Shaping a minibinder against a JAB domain-containing protein

How does a small protein settle onto a surface where charged side chains lie among aromatic and aliphatic ones? It has to cover nonpolar patches without stranding a charge away from water or crowding it against another of the same sign. That is the problem this site on a JAB domain-containing protein from Bacillaceae poses for an 80-residue minibinder. All structures and outcomes here are computed predictions, not measurements.

Target sequence: MNFNINPLGVIKISDNVLSKFQQYYQTEKGDSEAGGVLMGRFIRFSHDVVVDHITTPMNRDIRKRCFFKKNRDDHQKVIQAIWEESKGTCNYLGEWHTHPERHPTPSGHDIKEWKRVLRNTKCDSNELFFVIVGTESIGVWVGFRTNLELQKLTRS

Starting binder: SFAEIIKKMGPKEFLLISMPEEAKLKRDEDADEEELEEDEKLWEEMKKEKEEFKKEFEKYYELAKKILEESGLDEEELEQ

Each variant mutates the binder and is compared with the best design so far, from which it is made. Its mutations carry forward only if it takes the lead.

1. Q: What comes of changing phenylalanine 57 to tyrosine? A: The variant scores level with the starting design, which stays. In the binder's third helix, Phe57 rests against target Thr89, whereas tyrosine only grazes target Arg44. The added hydroxyl finds no evident partner.

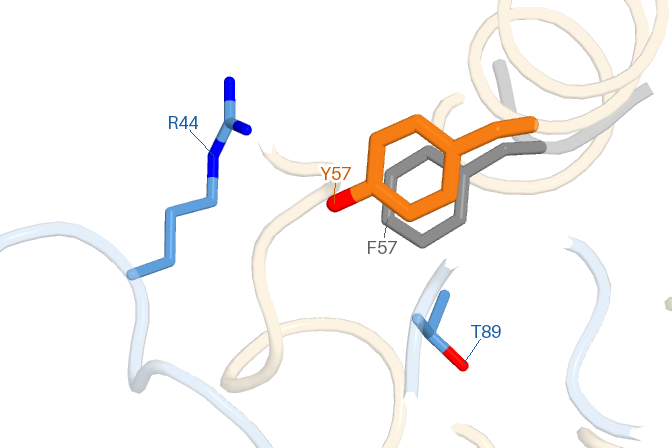
Phenylalanine 57 to tyrosine beside target Arg44 and Thr89, with the old side chain gray, the new one orange and target residues blue. Dashes in these pictures mark polar contacts in a single prediction; a bond that most other predictions lack is treated as absent in the text.

2. Q: How about glutamate 21 to lysine, in the binder's long loop? A: This scores above the starting design and is kept. Glutamate sits near target Asp124, acid beside acid. Lysine lies against Asp124 and target Phe42 while preserving backbone hydrogen bonds to target Trp83 and Gly88, and neighboring binder Glu22 gains backbone bonds to Asp124. Relieving repulsion probably lets the loop settle closer.

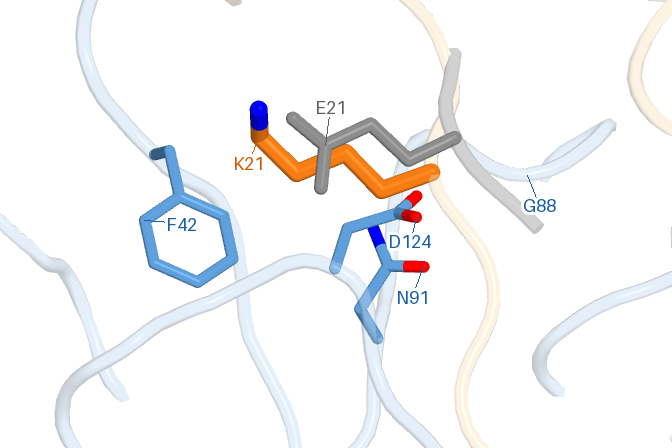
Glutamate 21 to lysine, with target Phe42, Gly88, Asn91 and Asp124.

3. Q: Suppose we change serine 1 to proline, leucine 15 to tyrosine and phenylalanine 53 to glutamine? A: The variant scores far below the best design so far. Binder Ser1 and Leu15 only brush the target, but Phe53, in the third helix, nestles against target Trp83, Lys87 and Gly88. No reliable binding arrangement emerges for the variant. Losing that ring is the natural suspect, though the mutations are not separated here.

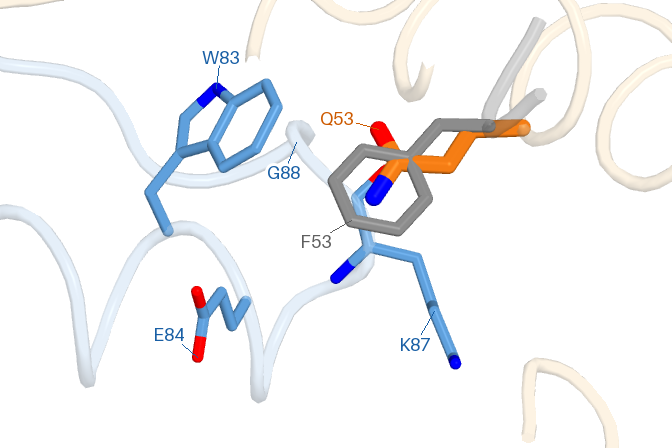
Phenylalanine 53 to glutamine, with target Trp83, Glu84, Lys87 and Gly88.

4. Q: And phenylalanine 53 to aspartate, alone? A: It scores far below the best design so far, and again the binder cannot be placed with confidence. This time position 53 is isolated. A short, charged side chain is presumably a poor cover for the broad face of target Trp83.

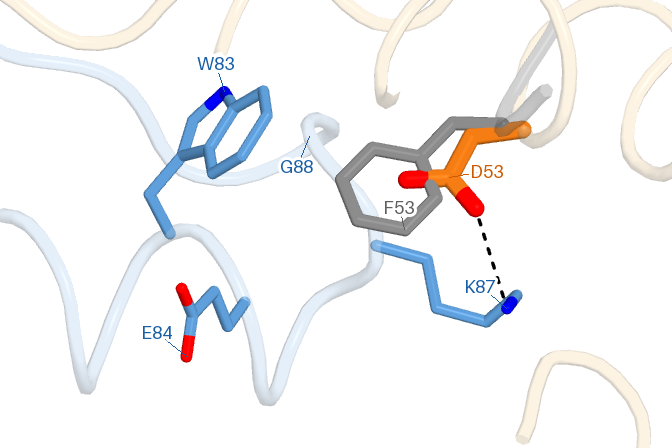
Phenylalanine 53 to aspartate, with target Trp83, Glu84, Lys87 and Gly88.

5. Q: What does lysine 24 to leucine do in the loop? A: It scores above the best design so far and carries forward. Lysine puts a positive charge near target Arg72. Leucine removes it, fits against target Gln76 and Lys122, and retains the backbone hydrogen bond to Lys122. Reduced repulsion and added packing may both contribute.

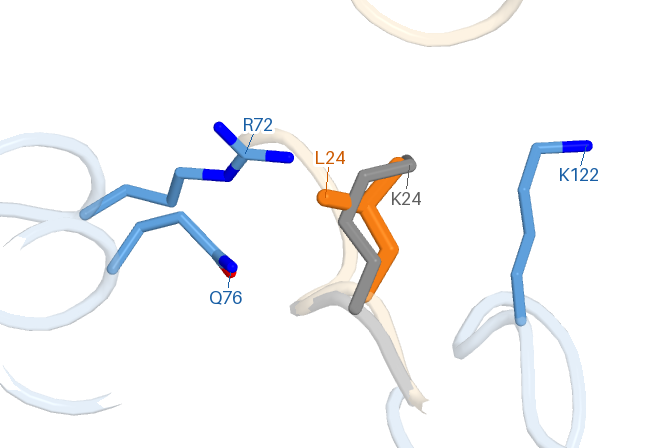
Lysine 24 to leucine, with target Arg72, Gln76 and Lys122.

6. Q: What if we pair lysine 21 to glutamate with phenylalanine 53 to aspartate? A: The pair scores far below the best design so far. There is no dependable model of its contacts, but the result agrees with the single mutations: it restores the acid that lay near target Asp124 and removes the ring from target Trp83.

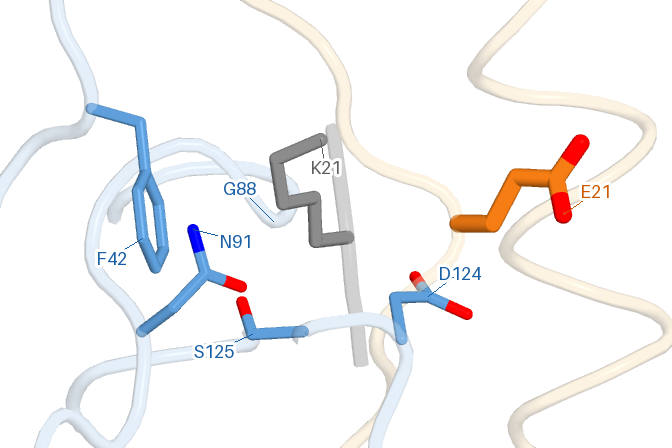
Lysine 21 to glutamate, with the variant laid onto the earlier design's pose near target Phe42, Gly88, Asn91 and Asp124.

7. Q: Where does lysine 8 to arginine leave us? A: About even with the best design so far, so lysine stays. Neither side chain makes lasting contact with the target from this position in the first helix, and the charge is unchanged.

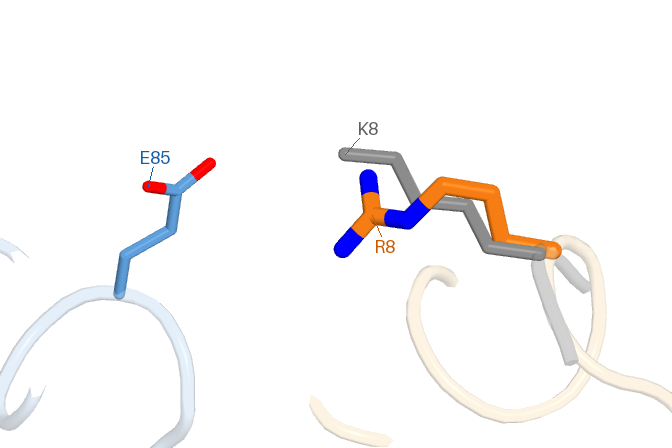
Lysine 8 to arginine, with target Glu85.

8. Q: How do phenylalanine 2 to tyrosine, alanine 23 to leucine and leucine 25 to threonine fare together? A: They score below the best design so far. In the binder's loop, Leu25 is surrounded by target Lys70, Arg72, His75, Gln76, Ile79 and Tyr92. Threonine adds hydrogen bonds to Arg72 and Gln76 but gives up most of that packing. Binder Leu23 reaches target Ile79 and Trp83, and binder Tyr2 bonds to the backbone of target Lys87, while binder Glu22 loses its bonds to target Asp124. An underfilled pocket or a displaced loop could be responsible.

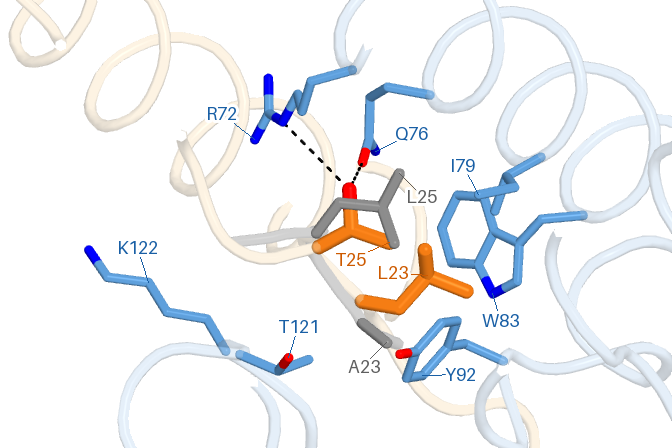
Leucine 25 to threonine and alanine 23 to leucine, with target Arg72, Gln76, Ile79, Trp83 and Tyr92.

9. Q: What about phenylalanine 2 to glutamate, lysine 21 to leucine and aspartate 28 to glutamine? A: This variant scores below the best design so far. Binder position 2, in the first helix, lets go of target Lys87 and Thr89. Binder Leu21 still touches target Asp124 but lacks lysine's contact with target Phe42 and the backbone bonds to Trp83 and Gly88. These losses seem to outweigh the closer fit of binder Gln28 against target Lys69.

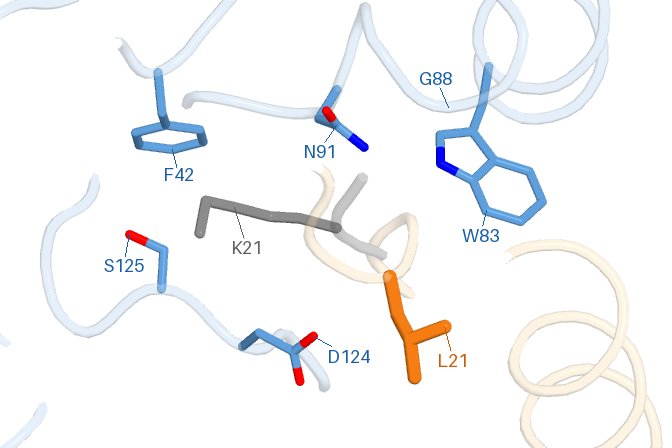
Lysine 21 to leucine, with target Phe42, Trp83, Gly88 and Asp124.

10. Q: What follows from glutamate 13 to tryptophan, lysine 21 to asparagine and methionine 46 to tyrosine? A: The combination scores far below the best design so far. In the binder's second helix, position 13 trades a salt bridge with target Arg41 for contact with Ile43. Binder Asn21 no longer lies against target Phe42 and Asp124, and binder Tyr46 bonds to target Gln80 instead of covering Trp83 as methionine does. Any of these losses might matter.

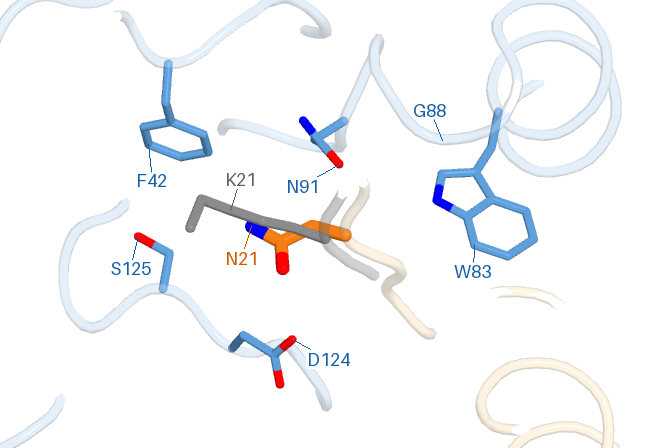
Lysine 21 to asparagine, with target Phe42, Trp83, Gly88, Asn91 and Asp124.

11. Q: Suppose we change phenylalanine 2 to methionine, lysine 26 to glycine and phenylalanine 53 to tyrosine? A: The variant scores above the best design so far, and all three mutations stay. Binder Tyr53 keeps an aromatic ring against target Trp83, Lys87 and Gly88, and binder Met2 still touches Lys87. Glycine surrenders lysine's packing and its salt bridge to target Glu113, yet the backbone of neighboring binder Arg27 gains hydrogen bonds to target Arg116 and Asn120. Glycine's flexibility may permit this, although no single mutation can claim the gain.

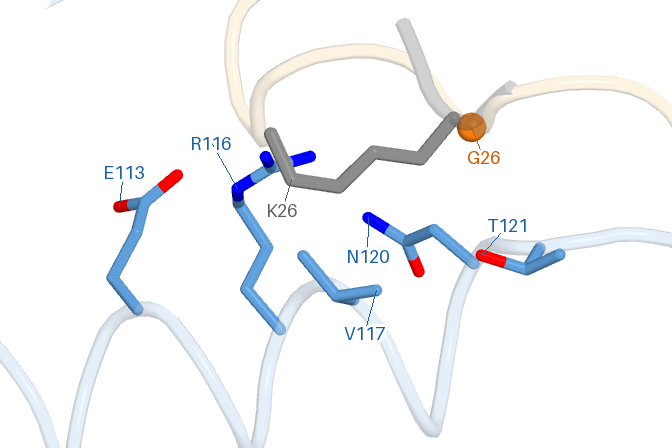
Lysine 26 to glycine, with target Glu113, Arg116, Val117 and Asn120.

12. Q: What happens with glycine 26 to asparagine? A: It scores below the best design so far. Asparagine leans on target Asn120, which glycine only skims, but binder Arg27 loses its backbone bond to that residue and binder Asp28 loses a salt bridge to target Arg116. A side chain here appears to cost its neighbors more than it adds.

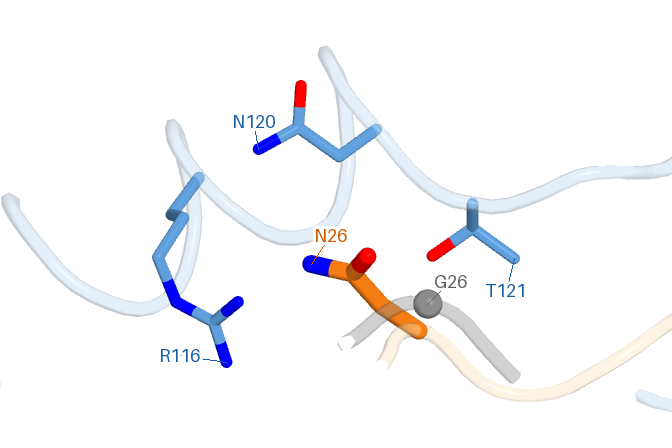
Glycine 26 to asparagine, with target Arg116, Asn120 and Thr121.

13. Q: How about glutamate 22 to methionine with leucine 42 to glutamine? A: Together they score above the best design so far, and both are kept. Binder Met22 retains the contact with target Trp83 and the backbone bonds to target Asp124, without holding a negative charge beside that acid. In the third helix, binder Gln42 turns a glancing contact with target Gln80 into a hydrogen bond. Either change could explain the gain.

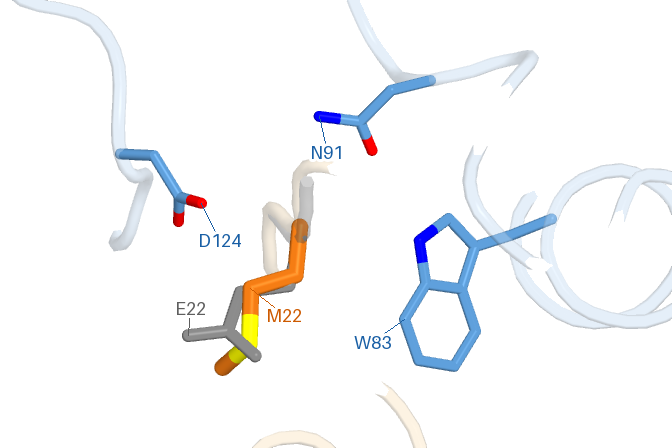
Glutamate 22 to methionine, with target Trp83, Asn91 and Asp124.

14. Q: What comes of alanine 23 to isoleucine, aspartate 28 to asparagine and tyrosine 61 to glutamate? A: The variant scores far below the best design so far. Neutral binder Asn28 forfeits salt bridges to target Lys69 and Arg116. Binder Ile23 still meets target Tyr92 and Cys123 but loses a backbone bond to Asn91, perhaps because its branched side chain shifts the loop. Binder Glu61 replaces packing against target Arg44 with a salt bridge, which evidently does not rescue the combination.

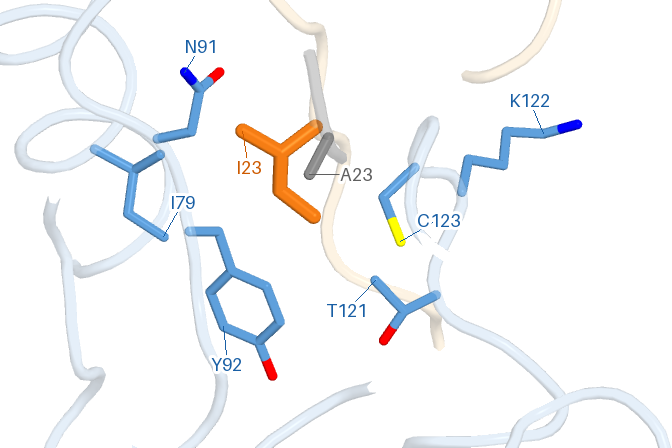
Alanine 23 to isoleucine, with target Ile79, Asn91, Tyr92 and Cys123.

15. Q: What does serine 18 to alanine do? A: It scores about the same as the best design so far and is not adopted. This loop position loses its hydroxyl's bonds to the backbone of target Phe42 and Arg44, but keeps its packing and backbone pairing with Phe42. The hydroxyl may gain little by exchanging water for those partners.

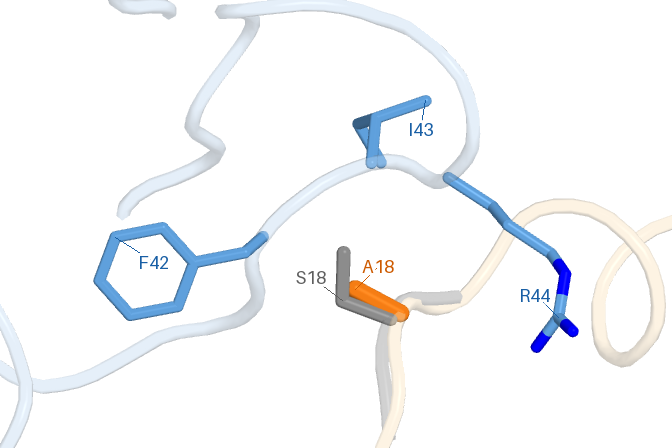
Serine 18 to alanine, with target Phe42, Ile43 and Arg44.

16. Q: And glutamate 29 to aspartate, farther along the loop? A: The variant scores level with the best design so far, so glutamate remains. Both acids form a salt bridge to target Arg119 and a hydrogen bond to target Asn120, suggesting that either length serves.

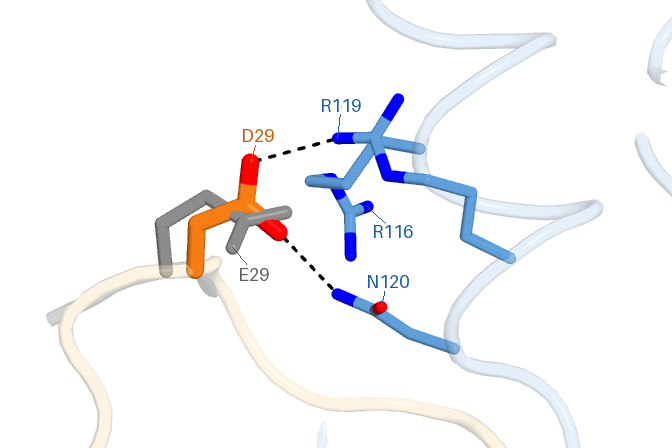
Glutamate 29 to aspartate, with target Arg116, Arg119 and Asn120.

17. Q: How do lysine 21 to glycine, methionine 22 to isoleucine and glycine 26 to proline fare? A: They score below the best design so far. Binder Gly21 keeps its backbone bonds but has no side chain to lay against target Phe42 and Asp124, and binder Ile22 leaves target Trp83. Binder Pro26 presses on target Asn120 and Thr121, while its neighbors lose the same links to Asn120 and Arg116 as with asparagine. That repetition hints that position 26 needs room.

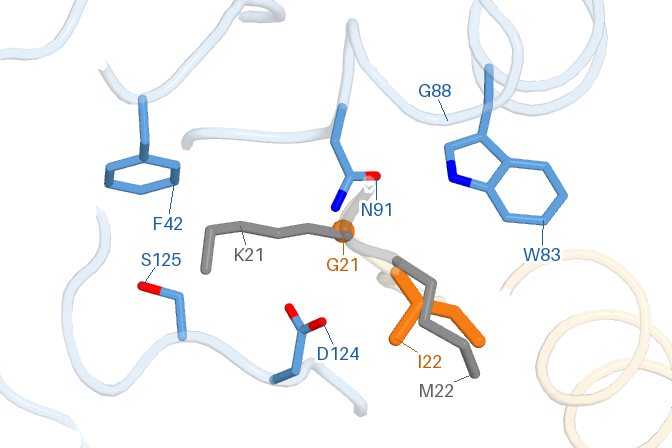
Methionine 22 to isoleucine and lysine 21 to glycine, with target Phe42, Trp83, Asn91 and Asp124.

18. Q: What about aspartate 39 to asparagine, glutamate 40 to asparagine and tyrosine 61 to tryptophan, all in the third helix? A: The variant scores on a par with the best design so far and is set aside. Salt bridges from binder positions 39 and 40 to target Arg72 and Lys122, respectively, become hydrogen bonds, and tryptophan lies against target Arg44 as tyrosine does. Neutral polar partners seem adequate here.

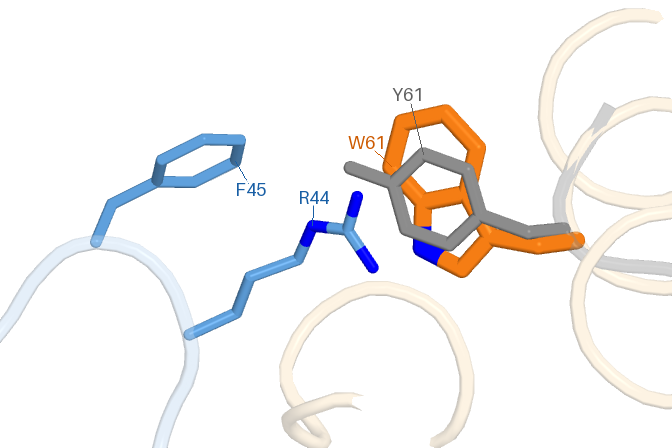
Tyrosine 61 to tryptophan, with target Arg44 and Phe45.

19. Q: What if we change leucine 16 to arginine, methionine 19 to proline and glutamate 49 to leucine? A: This variant scores above the best design so far and replaces it. Binder Arg16 keeps the backbone bond to target Arg44, which position 19 only brushes before and after. In the third helix, binder Leu49 stays against target Trp83 while removing a negative charge near target Glu84. That relief is a plausible cause, and proline may stiffen the loop, but neither is tested alone.

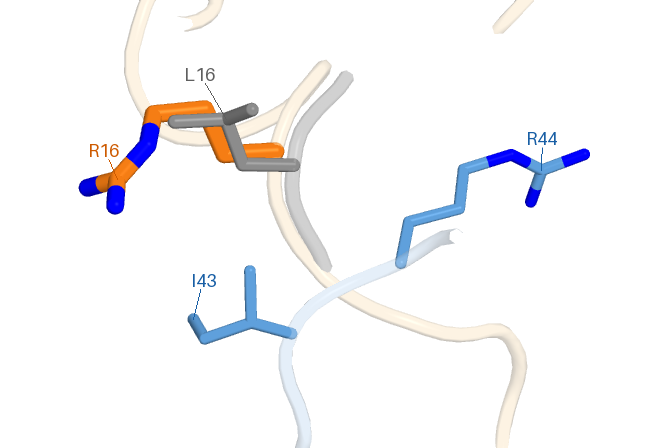
Leucine 16 to arginine, with target Ile43 and Arg44.

Variant 19 is the best design overall, scoring far above the start with a confidently predicted interface. Its new residues are Met2, Arg16, Pro19, Lys21, Met22, Leu24, Gly26, Gln42, Leu49 and Tyr53.

Final binder: SMAEIIKKMGPKEFLRISPPKMALLGRDEDADEEELEEDEKQWEEMKKLKEEYKKEFEKYYELAKKILEESGLDEEELEQ

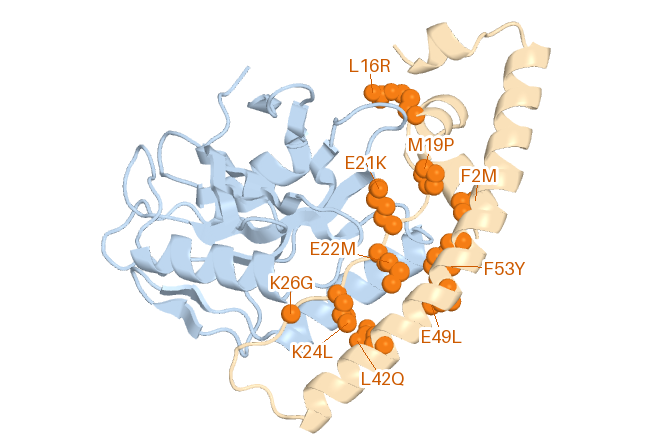
The final complex, with the target pale blue, the binder pale orange and side chains that differ from the start as orange spheres.

What, then, does this target want? The predictions favor a binder whose third helix covers target Trp83, with phenylalanine or tyrosine at 53, accompanied in the best design by nonpolar Met46 and Leu49. They also favor a loop that pairs its backbone with target Phe42, Gly88, Lys122 and Asp124. Within that binder loop, single mutations support lysine at 21, leucine at 24 and glycine at 26. Combined mutations suggest, less firmly, methionine at 22, a small residue at 23, a pocket-filling leucine at 25, and acids at 13 and 28 facing the target's basic residues.

The predictions disfavor replacing the ring at binder position 53 with a small polar or acidic side chain, placing like charges at 21 and 24 beside target Asp124 and Arg72, and adding bulk that disturbs the loop's backbone hydrogen bonds.